Side-chain edits in a minibinder against an ASCH domain-containing protein

The target is a bacterial ASCH domain-containing protein.

Target sequence: MVFAKRLRDGVQRGEITCSVRIWERPHVKVGGRYRMEEGSIEVDSIEPIGFPDITPELARESGFLGVLDLLKVAKHGRGDKIYLIRFHYVPTFKHAASKASALLRQARRIPRR

Starting binder sequence: SRAERRFAAELRRLLFRLVRLGDRVRPRRRDPAARARFRREFEAVVRNASPRVRAVLERRTPVDSLLANLDQ

The two are predicted to dock like this:
Amino acid sequence: MVFAKRLRDGVQRGEITCSVRIWERPHVKVGGRYRMEEGSIEVDSIEPIGFPDITPELARESGFLGVLDLLKVAKHGRGDKIYLIRFHYVPTFKHAASKASALLRQARRIPRR
Amino acid sequence: SRAERRFAAELRRLLFRLVRLGDRVRPRRRDPAARARFRREFEAVVRNASPRVRAVLERRTPVDSLLANLDQ
């Protein structure tokens, strides 16, 4: 799942938690993880919507100034079906902290002399 | 329904027409004549839309907001 470069910081900070895509079929899956920068995007939901559901509020939630700015990006997809994809960002430090905790547990299990 | 399909199709067509209009004016966003032409063309699209589509366009893409966004 790809984001324009200017949007990536907002996704990483958790300020952008949804995206509108125009596809023939979903290109992502609920529970799917898609690498972005140092971490990943995990998809929480995929909802089919109509053009009347694309409000100024939804555009701002998606990281755009307005509806037409959102549509300029979304038009690159093929098809007539509009999907609202909600997600959250899983940063690298979270995975590193979990891995470090596992390594520490393994180190404690090593017998001392 | 046919009525919902026609509404959706008209809204789609006009929204993307407005996207293309905005793309044409963005390089000249500081030119008062280009901005006036954009306003006139935008208002013509809205005026000629079916009543249901016009109501959505007026609420979702007001011309003053679009012109303000071009300055950013």

All structures and binding outcomes here are computed, and experiments might show something different.

Does R12V sacrifice predicted binding strength? Yes, a great deal of it. In the starting design, R12 on the binder's first helix lies against the target's F51, and with valine there is no reliable bound pose. Arginine's long hydrocarbon stem may reach an aromatic ring that a short, branched side chain cannot.

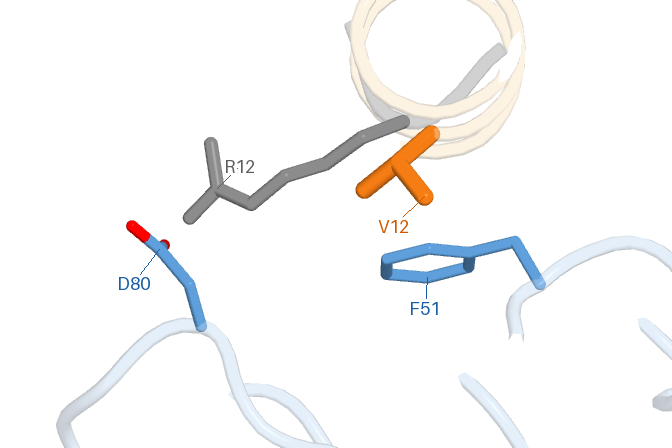
R12V overlaid on the earlier pose, with the old side chain gray, the new one orange, and target F51 and D80 blue. In every panel, a dashed line is a polar contact in that particular model; a bond that most other predictions lack is treated as absent in the text.

Does the variant with F7L, R60Y and N69Q gain or lose affinity? It is predicted to lose heavily. Beforehand, F7 in helix 1 touches the target's P52, R60 in helix 3 hydrogen-bonds to that proline's backbone and meets target T55 and P56, and N69 in helix 4 touches target L65. The variant has no dependable placement, and no single edit can be blamed.

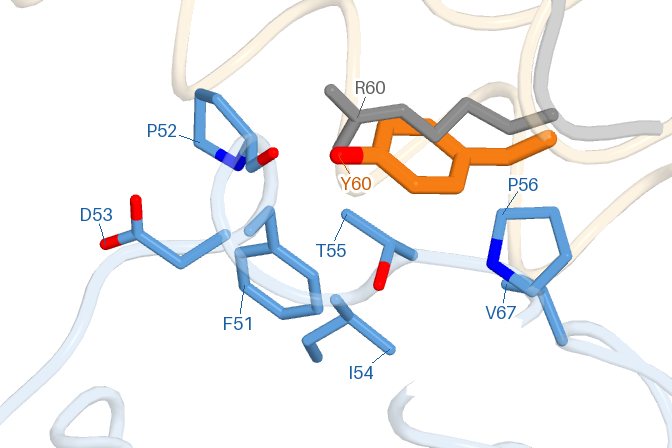
R60Y overlaid on the earlier pose, with target F51, P52, T55 and P56.

Does V19E leave the binder binding better or worse than the working design? Far worse, by prediction. V19 in helix 1 sits against the target's L68 and K72. Glutamate could in principle pair with the lysine, but no convincing complex forms, perhaps because a charge is costly beside leucine.

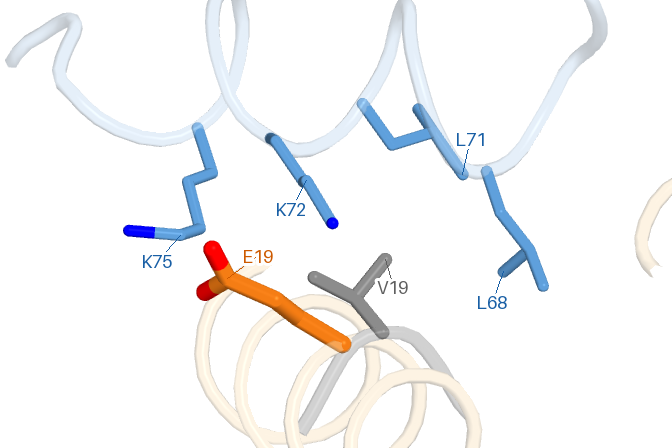
V19E with target L68, L71, K72 and K75.

Does T61M sacrifice binding strength? No, predicted strength improves, and M61 enters the working design. This binder loop position touches the target's L68 before and after, while binder R12 now approaches the like-charged target K75. Flexible, nonpolar methionine may fit the leucine better here, though the contacts alone do not explain the gain.

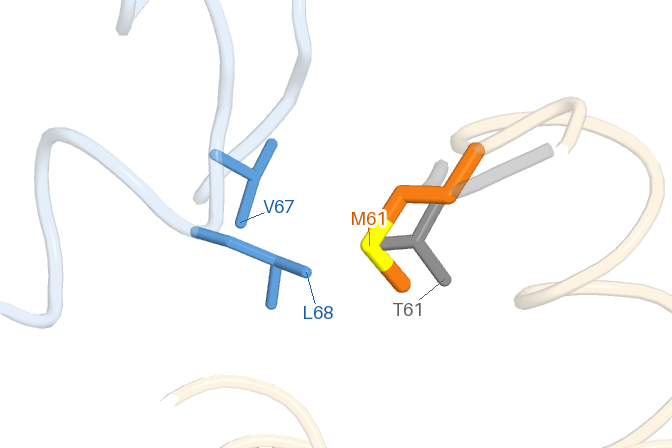
T61M with target V67 and L68.

Is affinity gained or lost with R12H, L18Y and R60P? Much is lost in the prediction, which leaves the pose uncertain. Binder R12 and L18 had covered the target's F51 and L68 respectively, and R60 had bonded to the backbone of target P52. Proline cannot donate that hydrogen bond and may distort helix 3, but its effect is not isolated.

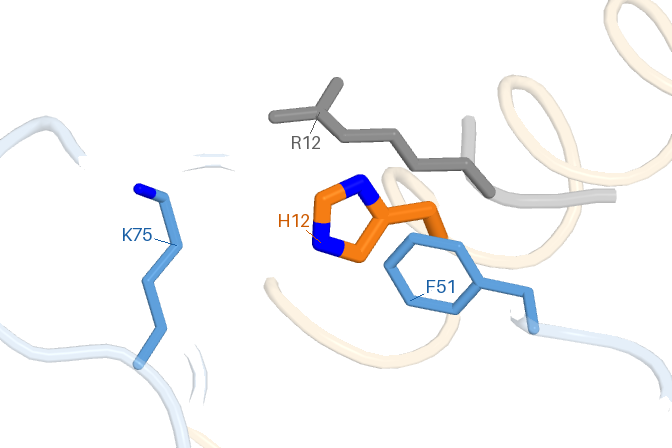
R12H overlaid on the earlier pose, with target F51 and K75.

Do L11A, F16Y and V19D leave the binder binding the target better or worse than the working design? Modelled binding is far worse, with no settled pose. These helix 1 residues had formed a nonpolar face against the target's I22, F51, P52, L68 and L71, also reaching its K72 and K75. Shrinking a side chain, adding a hydroxyl or introducing a charge could each spoil that face.

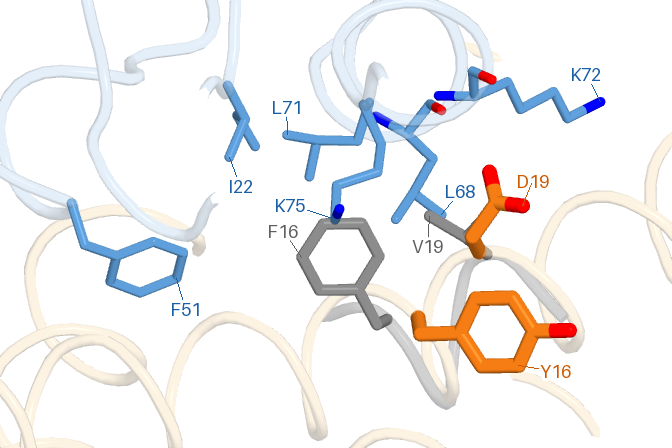
V19D and F16Y with target I22, F51, L68, L71, K72 and K75.

Does V19G cost binding strength? Yes, predicted strength falls sharply, and the binder cannot be placed reliably. Glycine has no side chain to offer the target's L68 and K72, and it tends to loosen helices. Avoiding charge at position 19 therefore seems insufficient, since some nonpolar bulk appears necessary too.

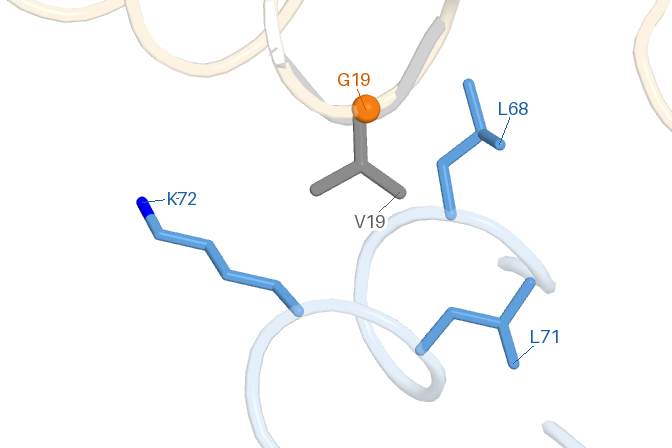
V19G overlaid on the earlier pose, with target L68, L71 and K72.

Does the R17E variant gain or lose affinity? It loses much of its computed affinity. Neither residue at this helix 1 position keeps a steady contact with the target, and the like-charge approach of binder R12 to target K75 even disappears. The contacts do not explain this loss.

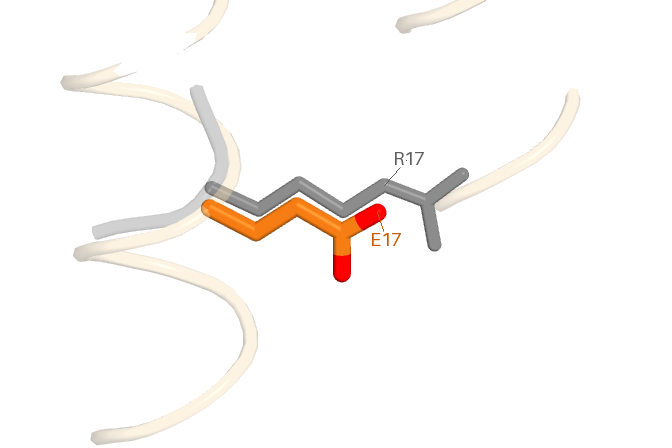
R17E, with no target residue near enough to draw.

Does the R60N variant bind better or worse than the working design? Better, by prediction, so N60 is carried forward with M61. Arginine had hydrogen-bonded to the backbone of the target's P52 and touched its P56. Asparagine keeps both, adds a bond to the backbone of target I54 and meets T55, while binder V56 comes against target P52. The short amide probably suits this exposed backbone and lets helix 3 settle closer.

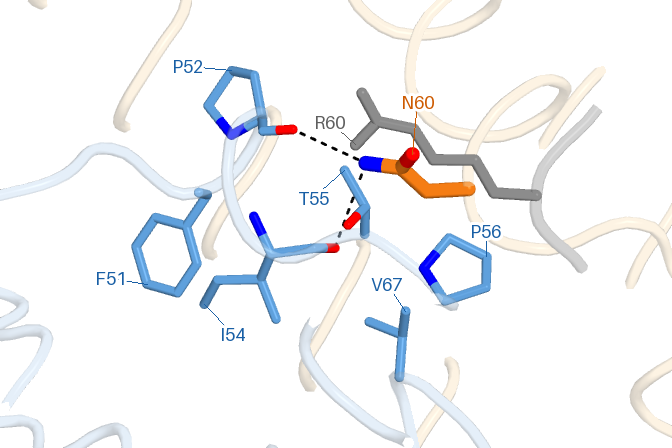
R60N with target P52, I54, T55 and P56.

Do L15Y, F16P and N69W sacrifice binding strength? Yes, the predicted loss is large, and no clear pose remains. Binder L15 and F16 had shared the target's F51 and L71, and N69 had bonded to the backbone of target L65. Proline in the middle of helix 1 is a plausible cause, though either new aromatic ring might also crowd the interface.

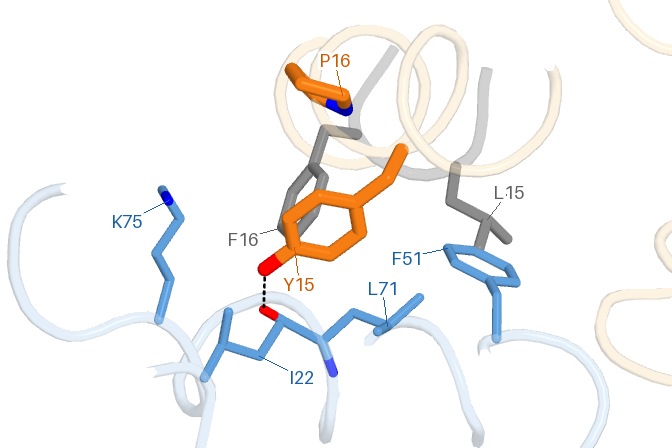
L15Y and F16P with target I22, F51, L71 and K75.

Does combining V19Y, R26E and N69F raise or lower affinity? It lowers expected affinity greatly, leaving the pose unresolved. Binder R26 in helix 1 had formed a salt bridge with the target's D69, which glutamate would likely repel. Tyrosine may overfill valine's place by target L68 and K72, and phenylalanine's side chain cannot bond to the backbone of target L65. These effects cannot be separated.

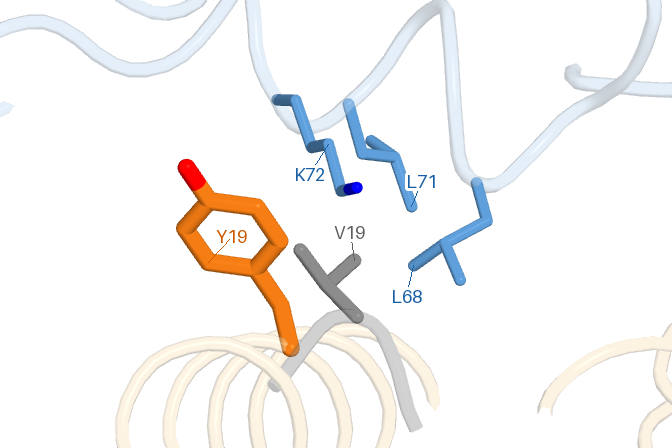
V19Y with target L68, L71 and K72.

Is binding better or worse with M61W? It is predicted to be far worse. Methionine in the binder's loop rests against the target's V67 and L68, whereas tryptophan yields no trustworthy complex. Since threonine and methionine both fit here, the large, rigid ring is probably too bulky.

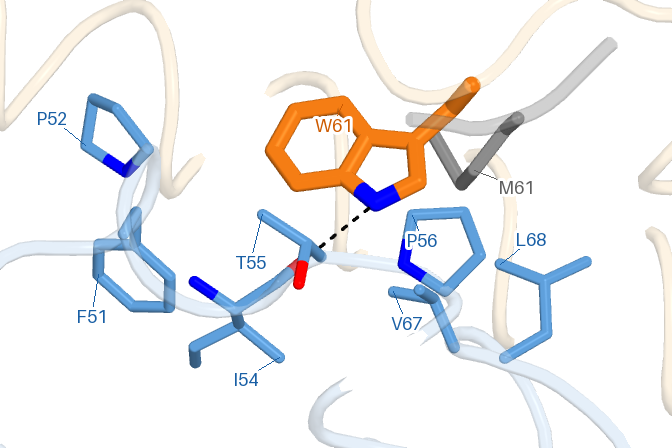
M61W with target I54, T55, P56, V67 and L68.

Does F16S give up binding strength? Yes, a large amount in the prediction, along with any well-defined pose. The binder's F16 spans the target's I22, F51 and L71. Small, polar serine would presumably leave that hydrophobic patch uncovered.

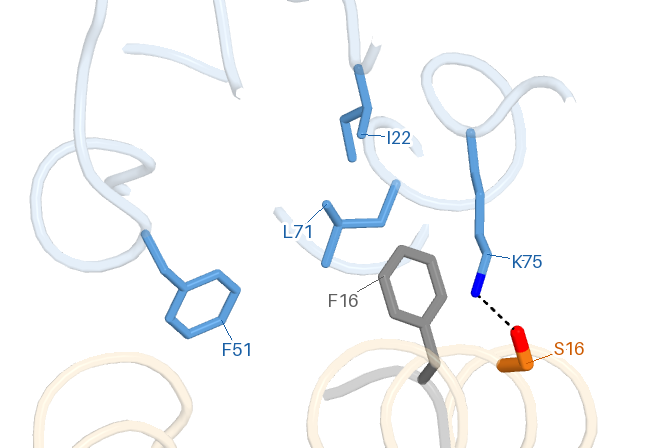
F16S with target I22, F51, L71 and K75.

Does the variant with R12Q, V19A and R59G gain or lose affinity? Modelled affinity drops steeply, and the placement becomes doubtful. Binder R12 had touched target F51, V19 had met target L68 and K72, and R59 in helix 3 had bonded to the backbone of target P52. Each edit shortens a contacting side chain, so any of them could contribute.

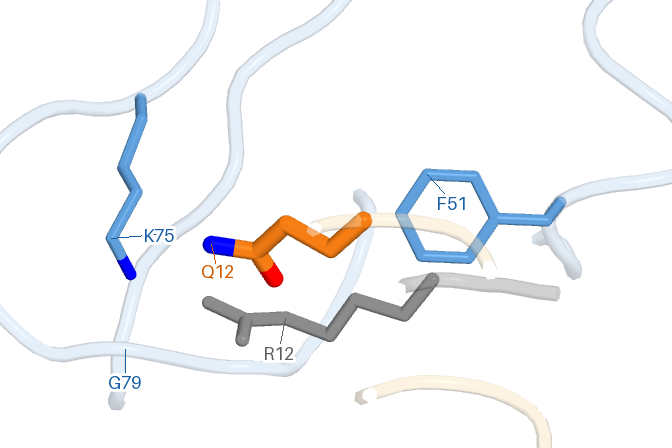
R12Q with target F51, K75 and G79.

Does F16L leave binding better or worse than in the working design? Far worse, as computed. Leucine touches the target's K75 in place of I22, F51 and L71. Binder V19 also picks up target K75, and binder N69 loses its bond to the backbone of target L65. Being nonpolar is apparently not enough, and the patch may need phenylalanine's reach and flat ring.

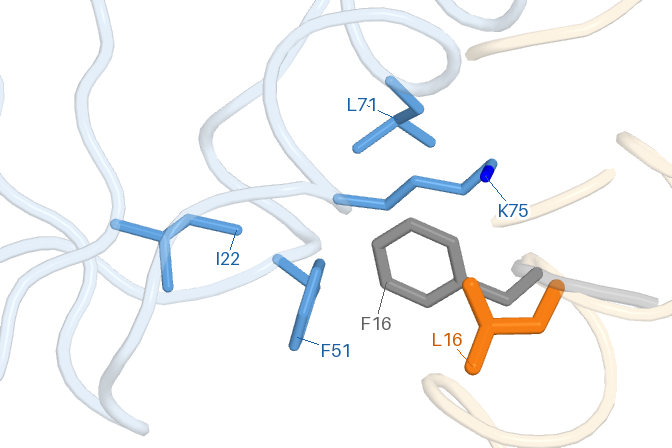
F16L with target I22, F51, L71 and K75.

Does F16E sacrifice binding strength? Yes, predicted strength is greatly reduced, and no credible pose emerges. Glutamate removes the ring and brings a charge toward the target's I22, F51 and L71. The nearby target K75 seemingly cannot repay the cost of drawing a carboxylate out of water.

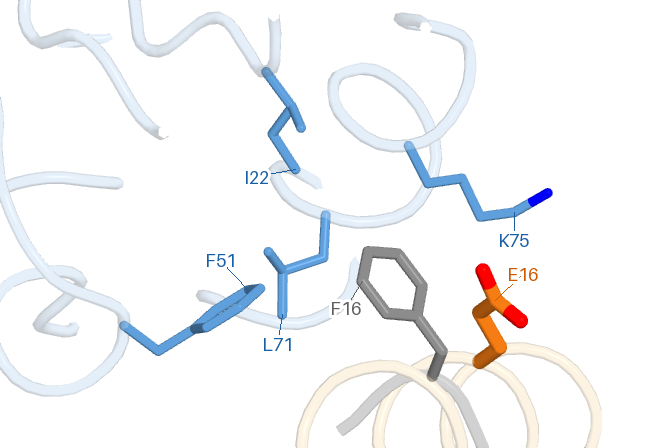
F16E with target I22, F51, L71 and K75.

Does the V56F variant gain or lose affinity? Neither, as predicted affinity is about unchanged, and the working design keeps valine. Both residues at this helix 3 position touch the target's P52. With phenylalanine, binder N60 and N69 lose their hydrogen bonds to the target backbone, so any benefit of the larger ring may be cancelled.

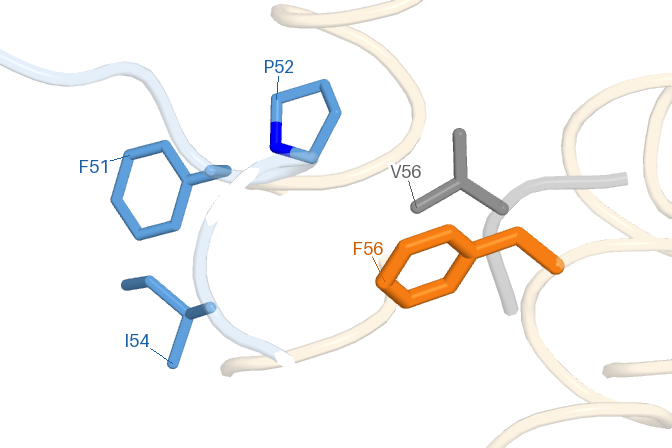
V56F with target F51, P52 and I54.

Do R2A, M61T and L66V leave binding better or worse? Predicted binding is better, and all three join the working design. Position 2 in helix 1 has no steady target contact either way. The restored T61 touches the target's V67 and L68 as methionine did, and V66 in helix 4 keeps leucine's contact with target L68. These unchanged partners do not explain the gain, and no edit can take the credit alone.

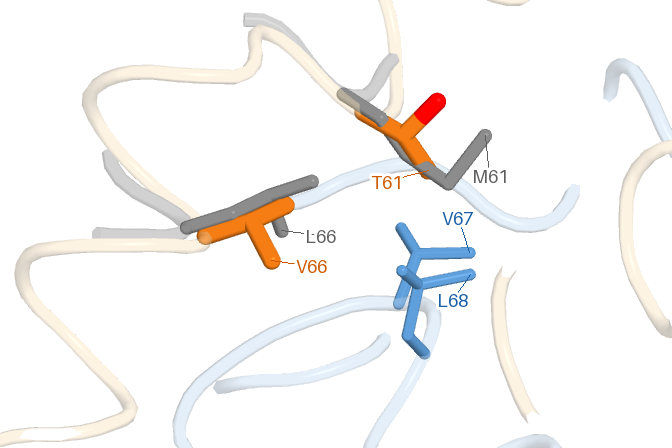
M61T and L66V with target V67 and L68.

Do L15Q, R59E and V66L cost binding strength? Yes, the computed loss is large, with no secure pose. Binder L15 had rested on the target's F51 and L71, R59 had only grazed its P52 and P56, and V66 had met its L68. Earlier designs accommodated L66, so polar glutamine on the hydrophobic patch is a likelier cause, though the charge reversal may also matter.

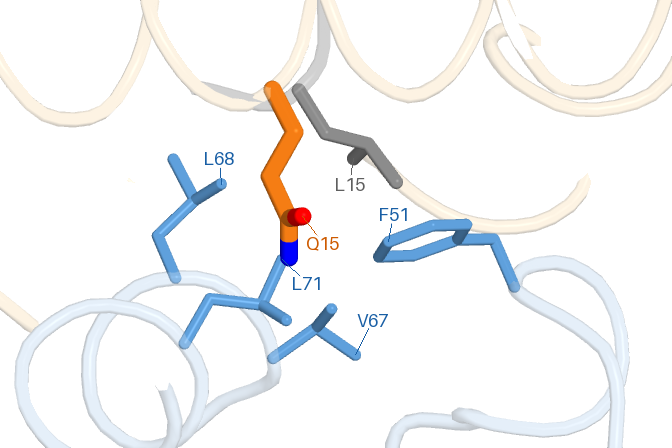
L15Q overlaid on the earlier pose, with target F51, V67, L68 and L71.

The best design overall differs from the start by R2A, R60N and L66V, and is predicted to bind far better, with a confidently modelled interface.

Final binder sequence: SAAERRFAAELRRLLFRLVRLGDRVRPRRRDPAARARFRREFEAVVRNASPRVRAVLERNTPVDSVLANLDQ

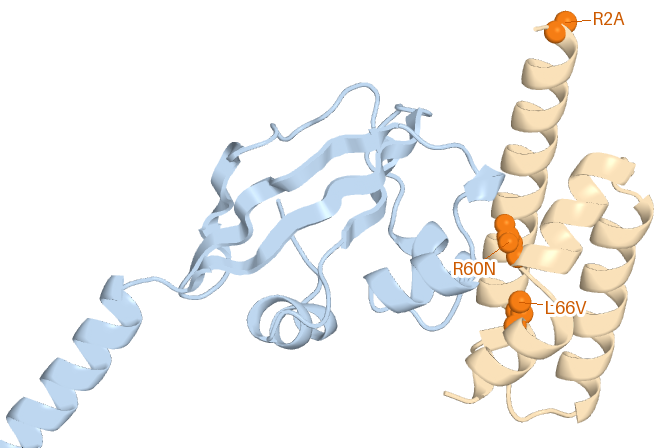
The final complex, with the target pale blue, the binder pale orange and the side chains that differ from the start as orange spheres.

What, then, does this target want from a binder? The predictions favor a nonpolar face on helix 1, with F7, L11, L15, F16, L18 and V19 covering the target's I22, F51, P52, L68 and L71. Single edits give the firmest evidence: phenylalanine at 16 outranks leucine, serine and glutamate, valine at 19 outranks glycine and glutamate, and arginine at 12 outranks valine. Further along, binder D23 and R26 form salt bridges with target K72 and D69, though neither is tested alone.

Elsewhere, the predictions favor a short amide at binder position 60, bonding to the backbone of target P52 and I54, and the best design retains N69 against the backbone of target L65. Threonine or methionine fits at 61, and valine or leucine at 66, both beside target L68. The predictions argue against tryptophan at 61, against charges or gaps in the nonpolar face, and against glutamate at 17, even though that position has no steady contact with the target.